Engineer: The target is a DUF2087 domain-containing protein from Actinomycetes.

Target sequence: MTDDKDFKAIVRARMRETGQRYTAARADLLAPPDGPVPQTPPPEHDEAYAAAHREHRRVVDRFFDGERLVSIPVKRKVRASILLELVALFEPGRRYSEPEVNHEILGRVHEDYAYLRRELVNYGYLHRDSGIYWLPSWPPLRDAAWGQELPEWEAVWLPGYLAGTERRR

Starting binder: MSDRELIRIALEGDFEARDAALRELVRRYVERYGISASEEELDEAFEYFAFRAFPGNADGYASFPRGVQLVAFENVLKAFFERRRR

This is the structural model for those sequences.
């Protein structure tokens, strides 16, 4: 695998697009832009978000009876989708006592709220210290051990939700 | 070169190729959404994107379609710039 080949490919693509020499194209790749140039989002961006959202809704519809969770998924990936639905109960920037966390979860879950509270912490969606809980400011780090155990919805939705730029879905 | 190919290079390339691809992705984001960003802010966005959040997420998200990875990139940058405004 030749990583130097990949970098040169990026530079050459810029050369073709701009008509610049290699050195100038490379320098442009490493420099900040001169100013904003209006662009539309790529169409595949909207399609990928919508597809992830549809899959998330499909899983939620299977495991919730309207507003209430009726069973806990056995597969870790599917369980993560349920947990992401519960993340939306919590406000970014707010701190919760354990009774307050339990109260929020009990709005969607009758039994196993303590188990789901622990799973929210285990998945990194909710942080806890000294009896106080909060949504982290940044998405959890996902190393290779999480491979294939994560729903696409986490990747496309959670960063915006934690930053306050995305709503409940 | 497409954003999808830049994502591939960022995931599979060496550090130099990764840095170049990630810097180009940040530059395209700023241009796409008309964000006024100083050189310092662009460097901070790049550092956050390249070294603190993305490499771990890239490893865990490696099996996702490139379109999903692109959306994830964009949403991380959106979160970074929105936080710095307020």
């Amino acid at each position: 695998m030749t990583d130097d080949k990949d970098f040169k490919a990026i530079v050459r693509a810029r050369m073709r697009e701009t008509g610049q020499r290699y050195t100038a194209a490379r320098a442009d790749l490493l420099a900040p832009p001169d100013g904003p140039v209006p662009q539309t989002p790529p169409p595949e961006h909207d399609e990928a978000y919508a597809a992830a959202h549809r899959e998330h809704r499909r899983v939620v519809d299977r495991f919730f009876d309207g507003e209430r969770l009726v069973s806990i998924p056995v597969k870790r990936k599917v369980r993560a989708s349920i947990l992401l639905e519960l993340v939306a109960l919590f406000e970014p920037g707010r701190r919760y006592s354990e009774p307050e966390v339990n109260h929020e979860i009990l709005g969607r879950v009758h039994e196993d709220y303590a188990y789901l509270r622990r799973e929210l912490v285990n998945y990194g969606y909710l942080h806890r210290d000294s009896g106080i809980y909060w949504l982290p400011s940044w998405p959890p780090l996902r190393d290779a051990a999480w491979g294939q155990e994560l729903p696409e919805w986490e990747a496309v939705w959670l960063p915006g939700y934690l930053a306050g730029t995305e709503r409940r879905r | 070169m497409s954003d999808r190919e830049l994502i591939r290079i960022a995931l599979e390339g060496d550090f130099e190729a990764r840095d170049a691809a990630l810097r180009e992705l940040v530059r395209r984001y700023v241009e796409r959404y008309g964000i006024s960003a100083s050189e310092e802010e662009l460097d901070e966005a790049f550092e956050y994107f390249a070294f603190r959040a993305f490499p771990g997420n890239a490893d865990g998200y490696a099996s996702f379609p490139r379109g999903v990875q692109l959306v994830a990139f964009e949403n991380v940058l959106k979160a970074f710039f929105e936080r710095r405004r307020r």

Analyst: Every structure and outcome here comes from a model's prediction of the complex, not from a laboratory measurement.

Engineer: The starting binder is our template. Its Arg52, in helix 3, only grazes the target's Leu141. What does Arg52Gly do?

Analyst: It is predicted to be neutral, so the template stays. Gly52 has no consistent partner, and the binder's Arg4 loses contact with the target's Glu44. Neither contact seems to contribute much.

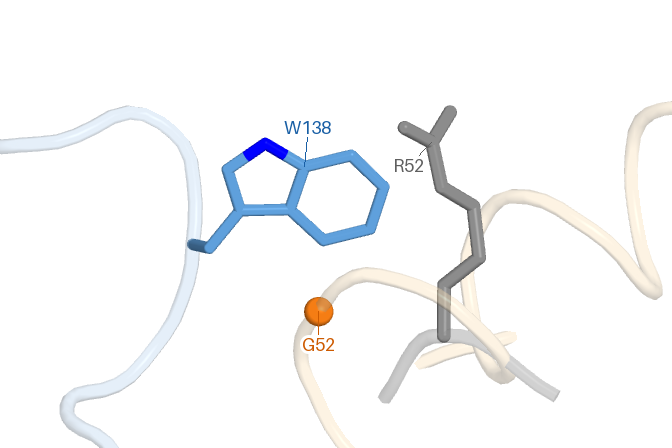
Arg52Gly near the target's Trp138, with the old side chain in gray, the new residue in orange and target residues in blue. Throughout, dashed lines are the polar contacts of just the one model drawn; the discussion ignores those that don't recur across predictions.

Engineer: The binder's Glu16, in helix 2, has no lasting contact with the target. What about Glu16Ile?

Analyst: The modelled interaction is about the same, and the edit is not kept. Isoleucine finds no regular partner either, which may be why trading a charge for a hydrophobic group matters so little.

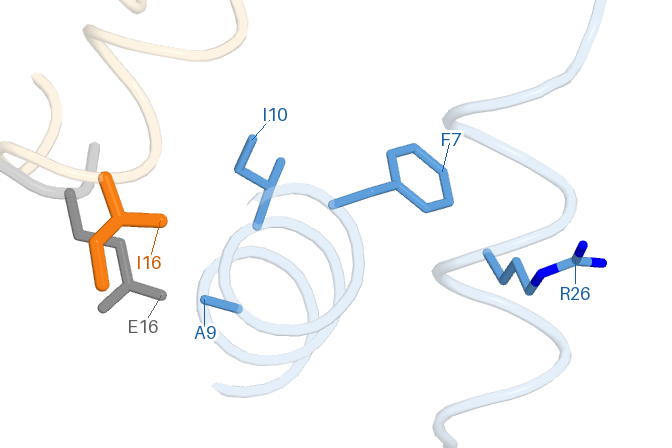
Glu16Ile with the target's Phe7, Ala9, Ile10 and Arg26.

Engineer: In the same helix, Tyr33 rests against the target's Pro41. How does Tyr33Met fare?

Analyst: By the model, it is about as likely to bind as the template, which stands. The variant's placement on the target is uncertain, so whether methionine takes over the ring's contact is unclear.

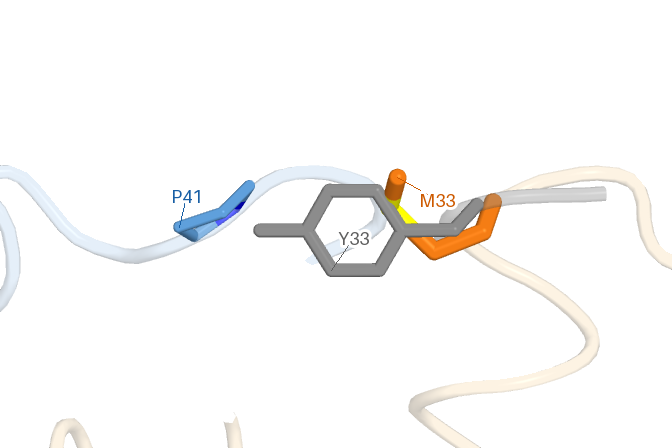
Tyr33Met beside the target's Pro41.

Engineer: Phe64, in a binder loop, lies against the target's Leu150, Pro151, Glu152 and Ala155. What happens with Phe64Gly?

Analyst: The modelled interaction gets weaker, so Phe64 stays. No reliable arrangement of the complex emerges. Glycine probably leaves that largely nonpolar patch uncovered, and it may also loosen the loop.

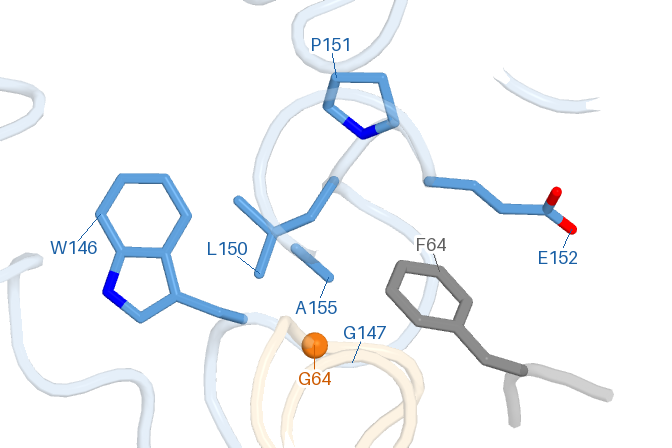
Phe64Gly overlaid on the template's pose, with the target's Leu150, Pro151, Glu152 and Ala155.

Engineer: Arg32, in the binder's helix 2, lies along the target's Gln39, Thr40 and Pro42. And Arg32Gly?

Analyst: That edit is predicted to be neutral and is not carried forward. Gly32 just brushes the target's Val37, Pro38 and Gln39. Elsewhere, the binder's Asp14 gains a salt bridge to the target's Arg16, and the binder's Glu16 meets the target's Ala9. These gains may offset the lost packing.

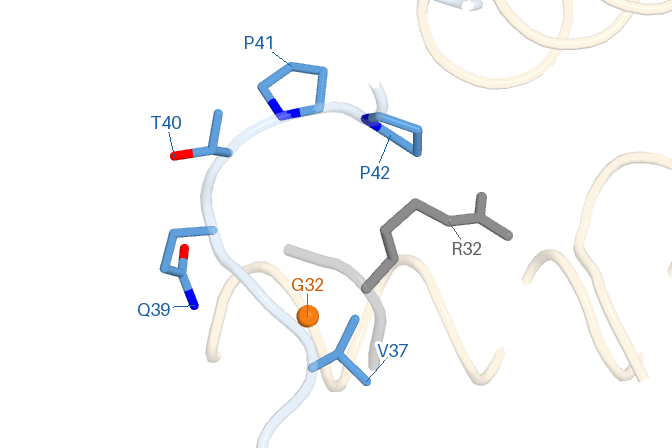
Arg32Gly with the target's Val37, Gln39, Thr40 and Pro42.

Engineer: Phe64Ile puts a branched hydrophobic side chain where the ring covers the target's Leu150, Pro151, Glu152 and Ala155. What is the result?

Analyst: It is a poorer predicted binder, and the template is unchanged. The model cannot place it with confidence. Hydrophobicity alone appears insufficient here, perhaps because isoleucine lacks the reach and flat face of the ring.

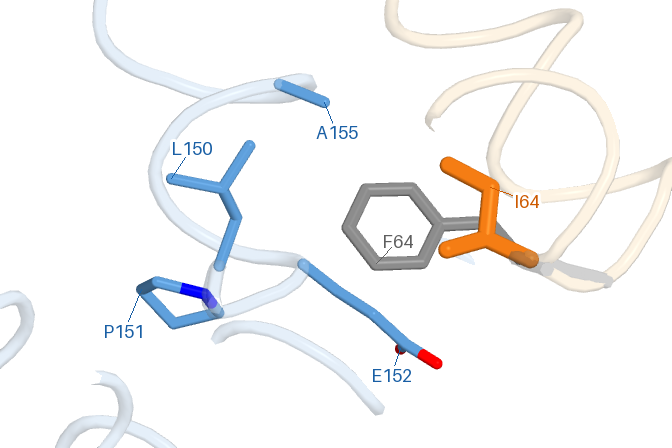
Phe64Ile overlaid on the template's pose, beside the target's Leu150, Pro151, Glu152 and Ala155.

Engineer: The binder's Tyr61, in helix 3, touches the target's Arg142, Leu150 and Ala155 and hydrogen-bonds to its Glu154. What does Tyr61Leu do?

Analyst: It is predicted to be deleterious, so tyrosine remains. The new contacts are uncertain, but leucine is shorter and has no hydroxyl, so it plausibly gives up some packing along with the hydrogen bond.

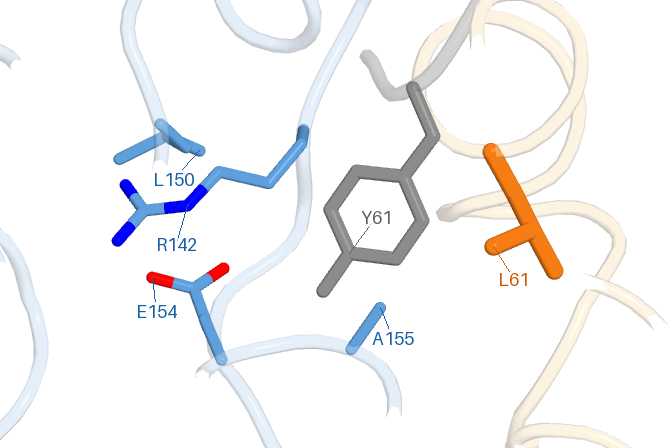
Tyr61Leu among the target's Arg142, Leu150, Glu154 and Ala155.

Engineer: Val76, in the binder's helix 4, sits against the target's Pro159. How about Val76His?

Analyst: This variant is more likely to bind, by the model, and becomes the template. The binder shifts, and His76 touches both Pro139 and Pro159 of the target. Aromatic rings often pack well against proline, so spanning the two is a likely reason.

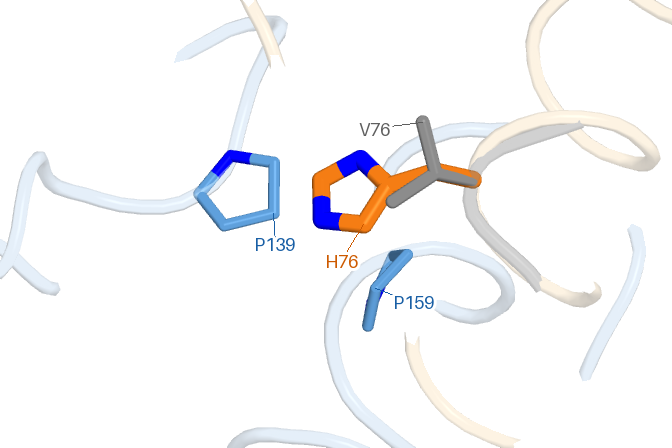
Val76His with the target's Pro139 and Pro159, the earlier binder overlaid on the new pose.

Engineer: In that same helix, Glu74 hydrogen-bonds to the target's His45. What comes of reversing the charge with Glu74Arg?

Analyst: The modelled interaction gets stronger, and the edit joins the template. Arg74 only skims the target's Asp46, but the binder moves again. Its Met1 and Leu6 now meet the target's Leu29 and Ile10, respectively, and its Glu5 forms a salt bridge with the target's Arg14. Meanwhile, the binder's Asp59 and Val71 leave the target's Asp143 and His45. The benefit may owe more to the newly engaged N-terminal region than to the arginine's own contact.

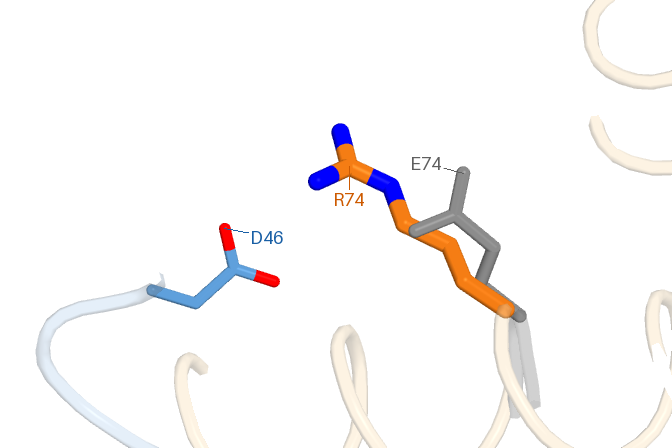
Glu74Arg near the target's Asp46, the earlier binder overlaid on the new pose.

Engineer: Gly60, in the binder's helix 3, makes backbone-to-backbone hydrogen bonds with the target's Arg142 and Asp143. What about Gly60Arg?

Analyst: It is a far poorer predicted binder, so glycine stays. The model gives no dependable pose. Where backbones approach so closely, there is probably no room for a long side chain, and the positive charge of the target's Arg142 could add repulsion.

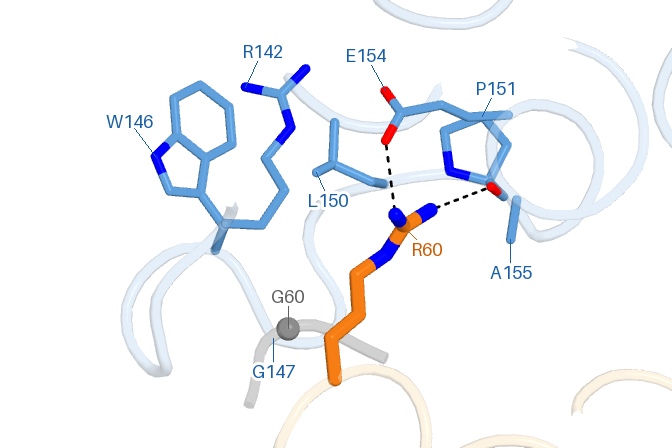
Gly60Arg with the target's Arg142, Trp146, Leu150 and Glu154.

Engineer: The binder's His76 currently touches the target's Pro139 and Pro159. What does His76Val do with Arg74 in place?

Analyst: The modelled interaction weakens, and the template keeps histidine. Valine reaches only the target's Pro159, the pose shifts, and the binder's Met1, Glu5 and Leu6 lose their recently gained contacts. This suggests that histidine helps set the orientation of the whole binder.

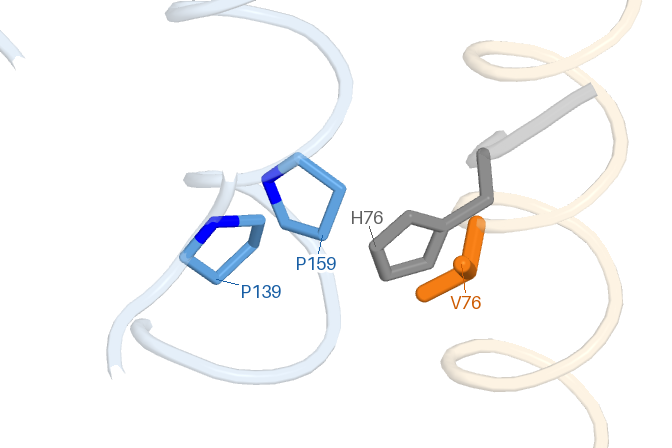
His76Val beside the target's Pro139 and Pro159.

Engineer: The binder's Ala58, in helix 3, lightly touches the target's Arg142 and Asp143, while its Arg74 grazes the target's Asp46. How does Ala58Phe/Arg74Glu fare?

Analyst: Together the edits are predicted to be beneficial, and both enter the template. Phe58 has no stable target contact, while Glu74 packs against and hydrogen-bonds to the target's His45. The binder's Gly56 and Asn57 gain hydrogen bonds to the target's backbone at Arg142 and Pro140, and the binder's Asp59 again meets the target's Asp143. The binder's Glu5, Leu6 and Arg27 lose contact with the target's Arg14, Ile10 and Thr2.

Closer backbone pairing may explain the gain. Since Glu74Arg alone is favored in the earlier template, an indirect role for Phe58 is plausible, but this comparison does not separate the edits.

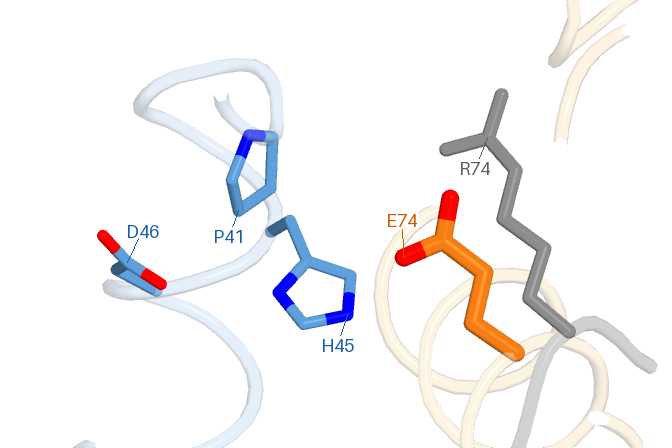
Arg74Glu with the target's Pro41, His45 and Asp46.

Engineer: Ala79, in the binder's helix 4, makes glancing contact with the target's Trp138, Pro159 and Ala163. And Ala79Gly?

Analyst: That gives a better predicted binder, which becomes the template. Gly79 retains only a light touch on the target's Ala163. The contacts do not explain the gain, and glycine usually costs a helix some stability.

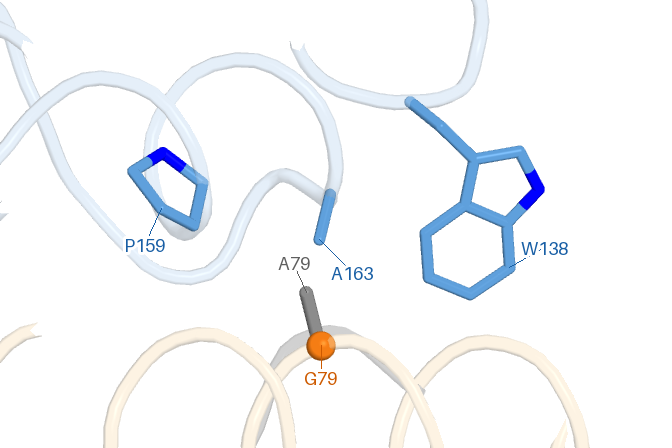
Ala79Gly near the target's Trp138, Pro159 and Ala163.

Engineer: The binder's Tyr33 still rests on the target's Pro41. What does Tyr33Leu do?

Analyst: By the model, binding becomes more likely, so the template takes leucine. Leu33 has no persistent target contact, and the binder's Lys78 and Phe80 lose their packing against the target's Thr165 and Trp138. These changes offer no clear reason why leucine helps when methionine, in the starting template, is neutral.

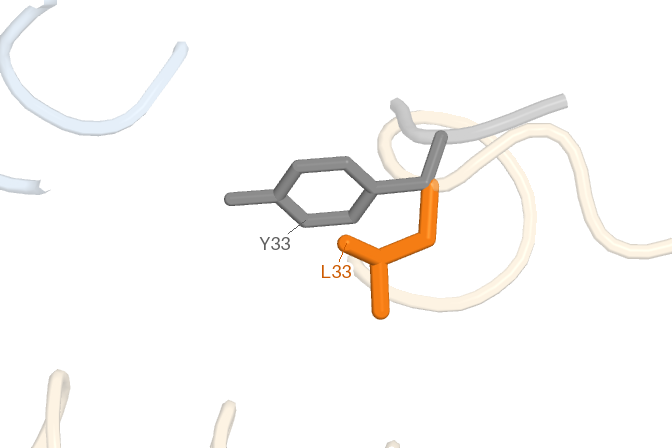
Tyr33Leu, the earlier binder overlaid on the new pose, with no target residue near enough to draw.

Engineer: What about Phe64Asp, where the binder's loop meets the target's Leu150, Pro151, Glu152 and Ala155?

Analyst: The modelled interaction gets much weaker, and Phe64 is retained. The variant has no trustworthy placement. Like glycine and isoleucine, aspartate lacks the ring, and it probably pays a further price for bringing a negative charge to a nonpolar patch beside the target's Glu152.

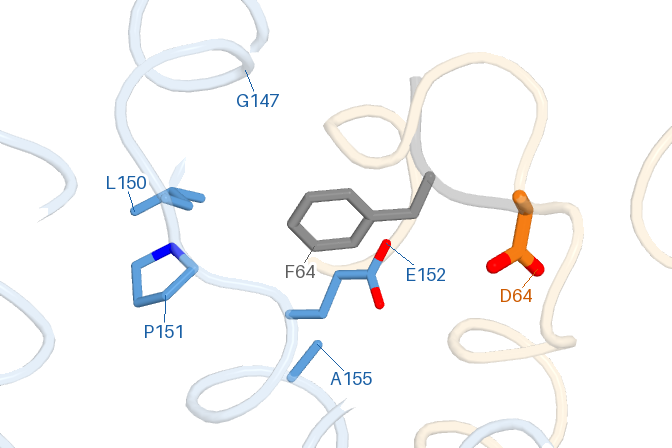
Phe64Asp overlaid on the template's pose, with the target's Leu150, Pro151, Glu152 and Ala155.

Engineer: Which design is best overall?

Analyst: The one carrying Tyr33Leu/Ala58Phe/Val76His/Ala79Gly, with position 74 back at its original glutamate. It is a far better predicted binder than the start, and its interface is modelled with confidence.

Final binder: MSDRELIRIALEGDFEARDAALRELVRRYVERLGISASEEELDEAFEYFAFRAFPGNFDGYASFPRGVQLVAFENHLKGFFERRRR

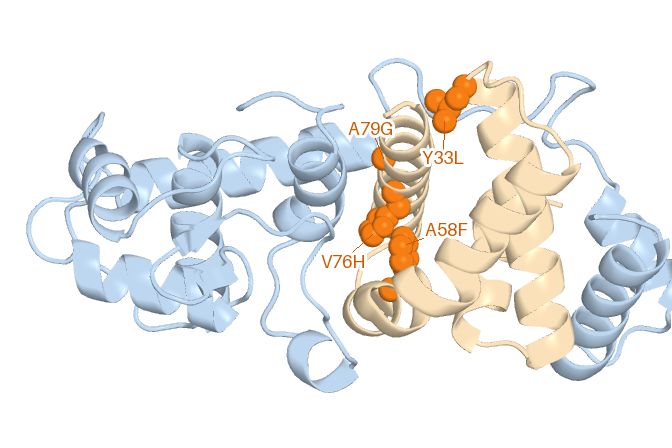
The final complex, with the target in pale blue, the binder in pale orange and side chains that differ from the start as orange spheres.

Engineer: So what does this target want from a binder?

Analyst: The predictions favor aromatic side chains, the binder's Tyr61 and Phe64, over the target's patch around Leu150 and Ala155. Beside them, they favor glycine at binder position 60, where the backbone pairs with the target's Arg142. In helix 4, they prefer histidine to valine at 76, spanning the target's Pro139 and Pro159.

They also favor the binder's Leu33, Gly79, and Phe58 together with Glu74, for less clear reasons. Either charge can serve at 74, depending on context, and the edits at 16, 32 and 52 make little difference. What they disfavor is leucine at 61, a bulky charged residue at 60, and losing the ring at 64, especially to an acidic side chain.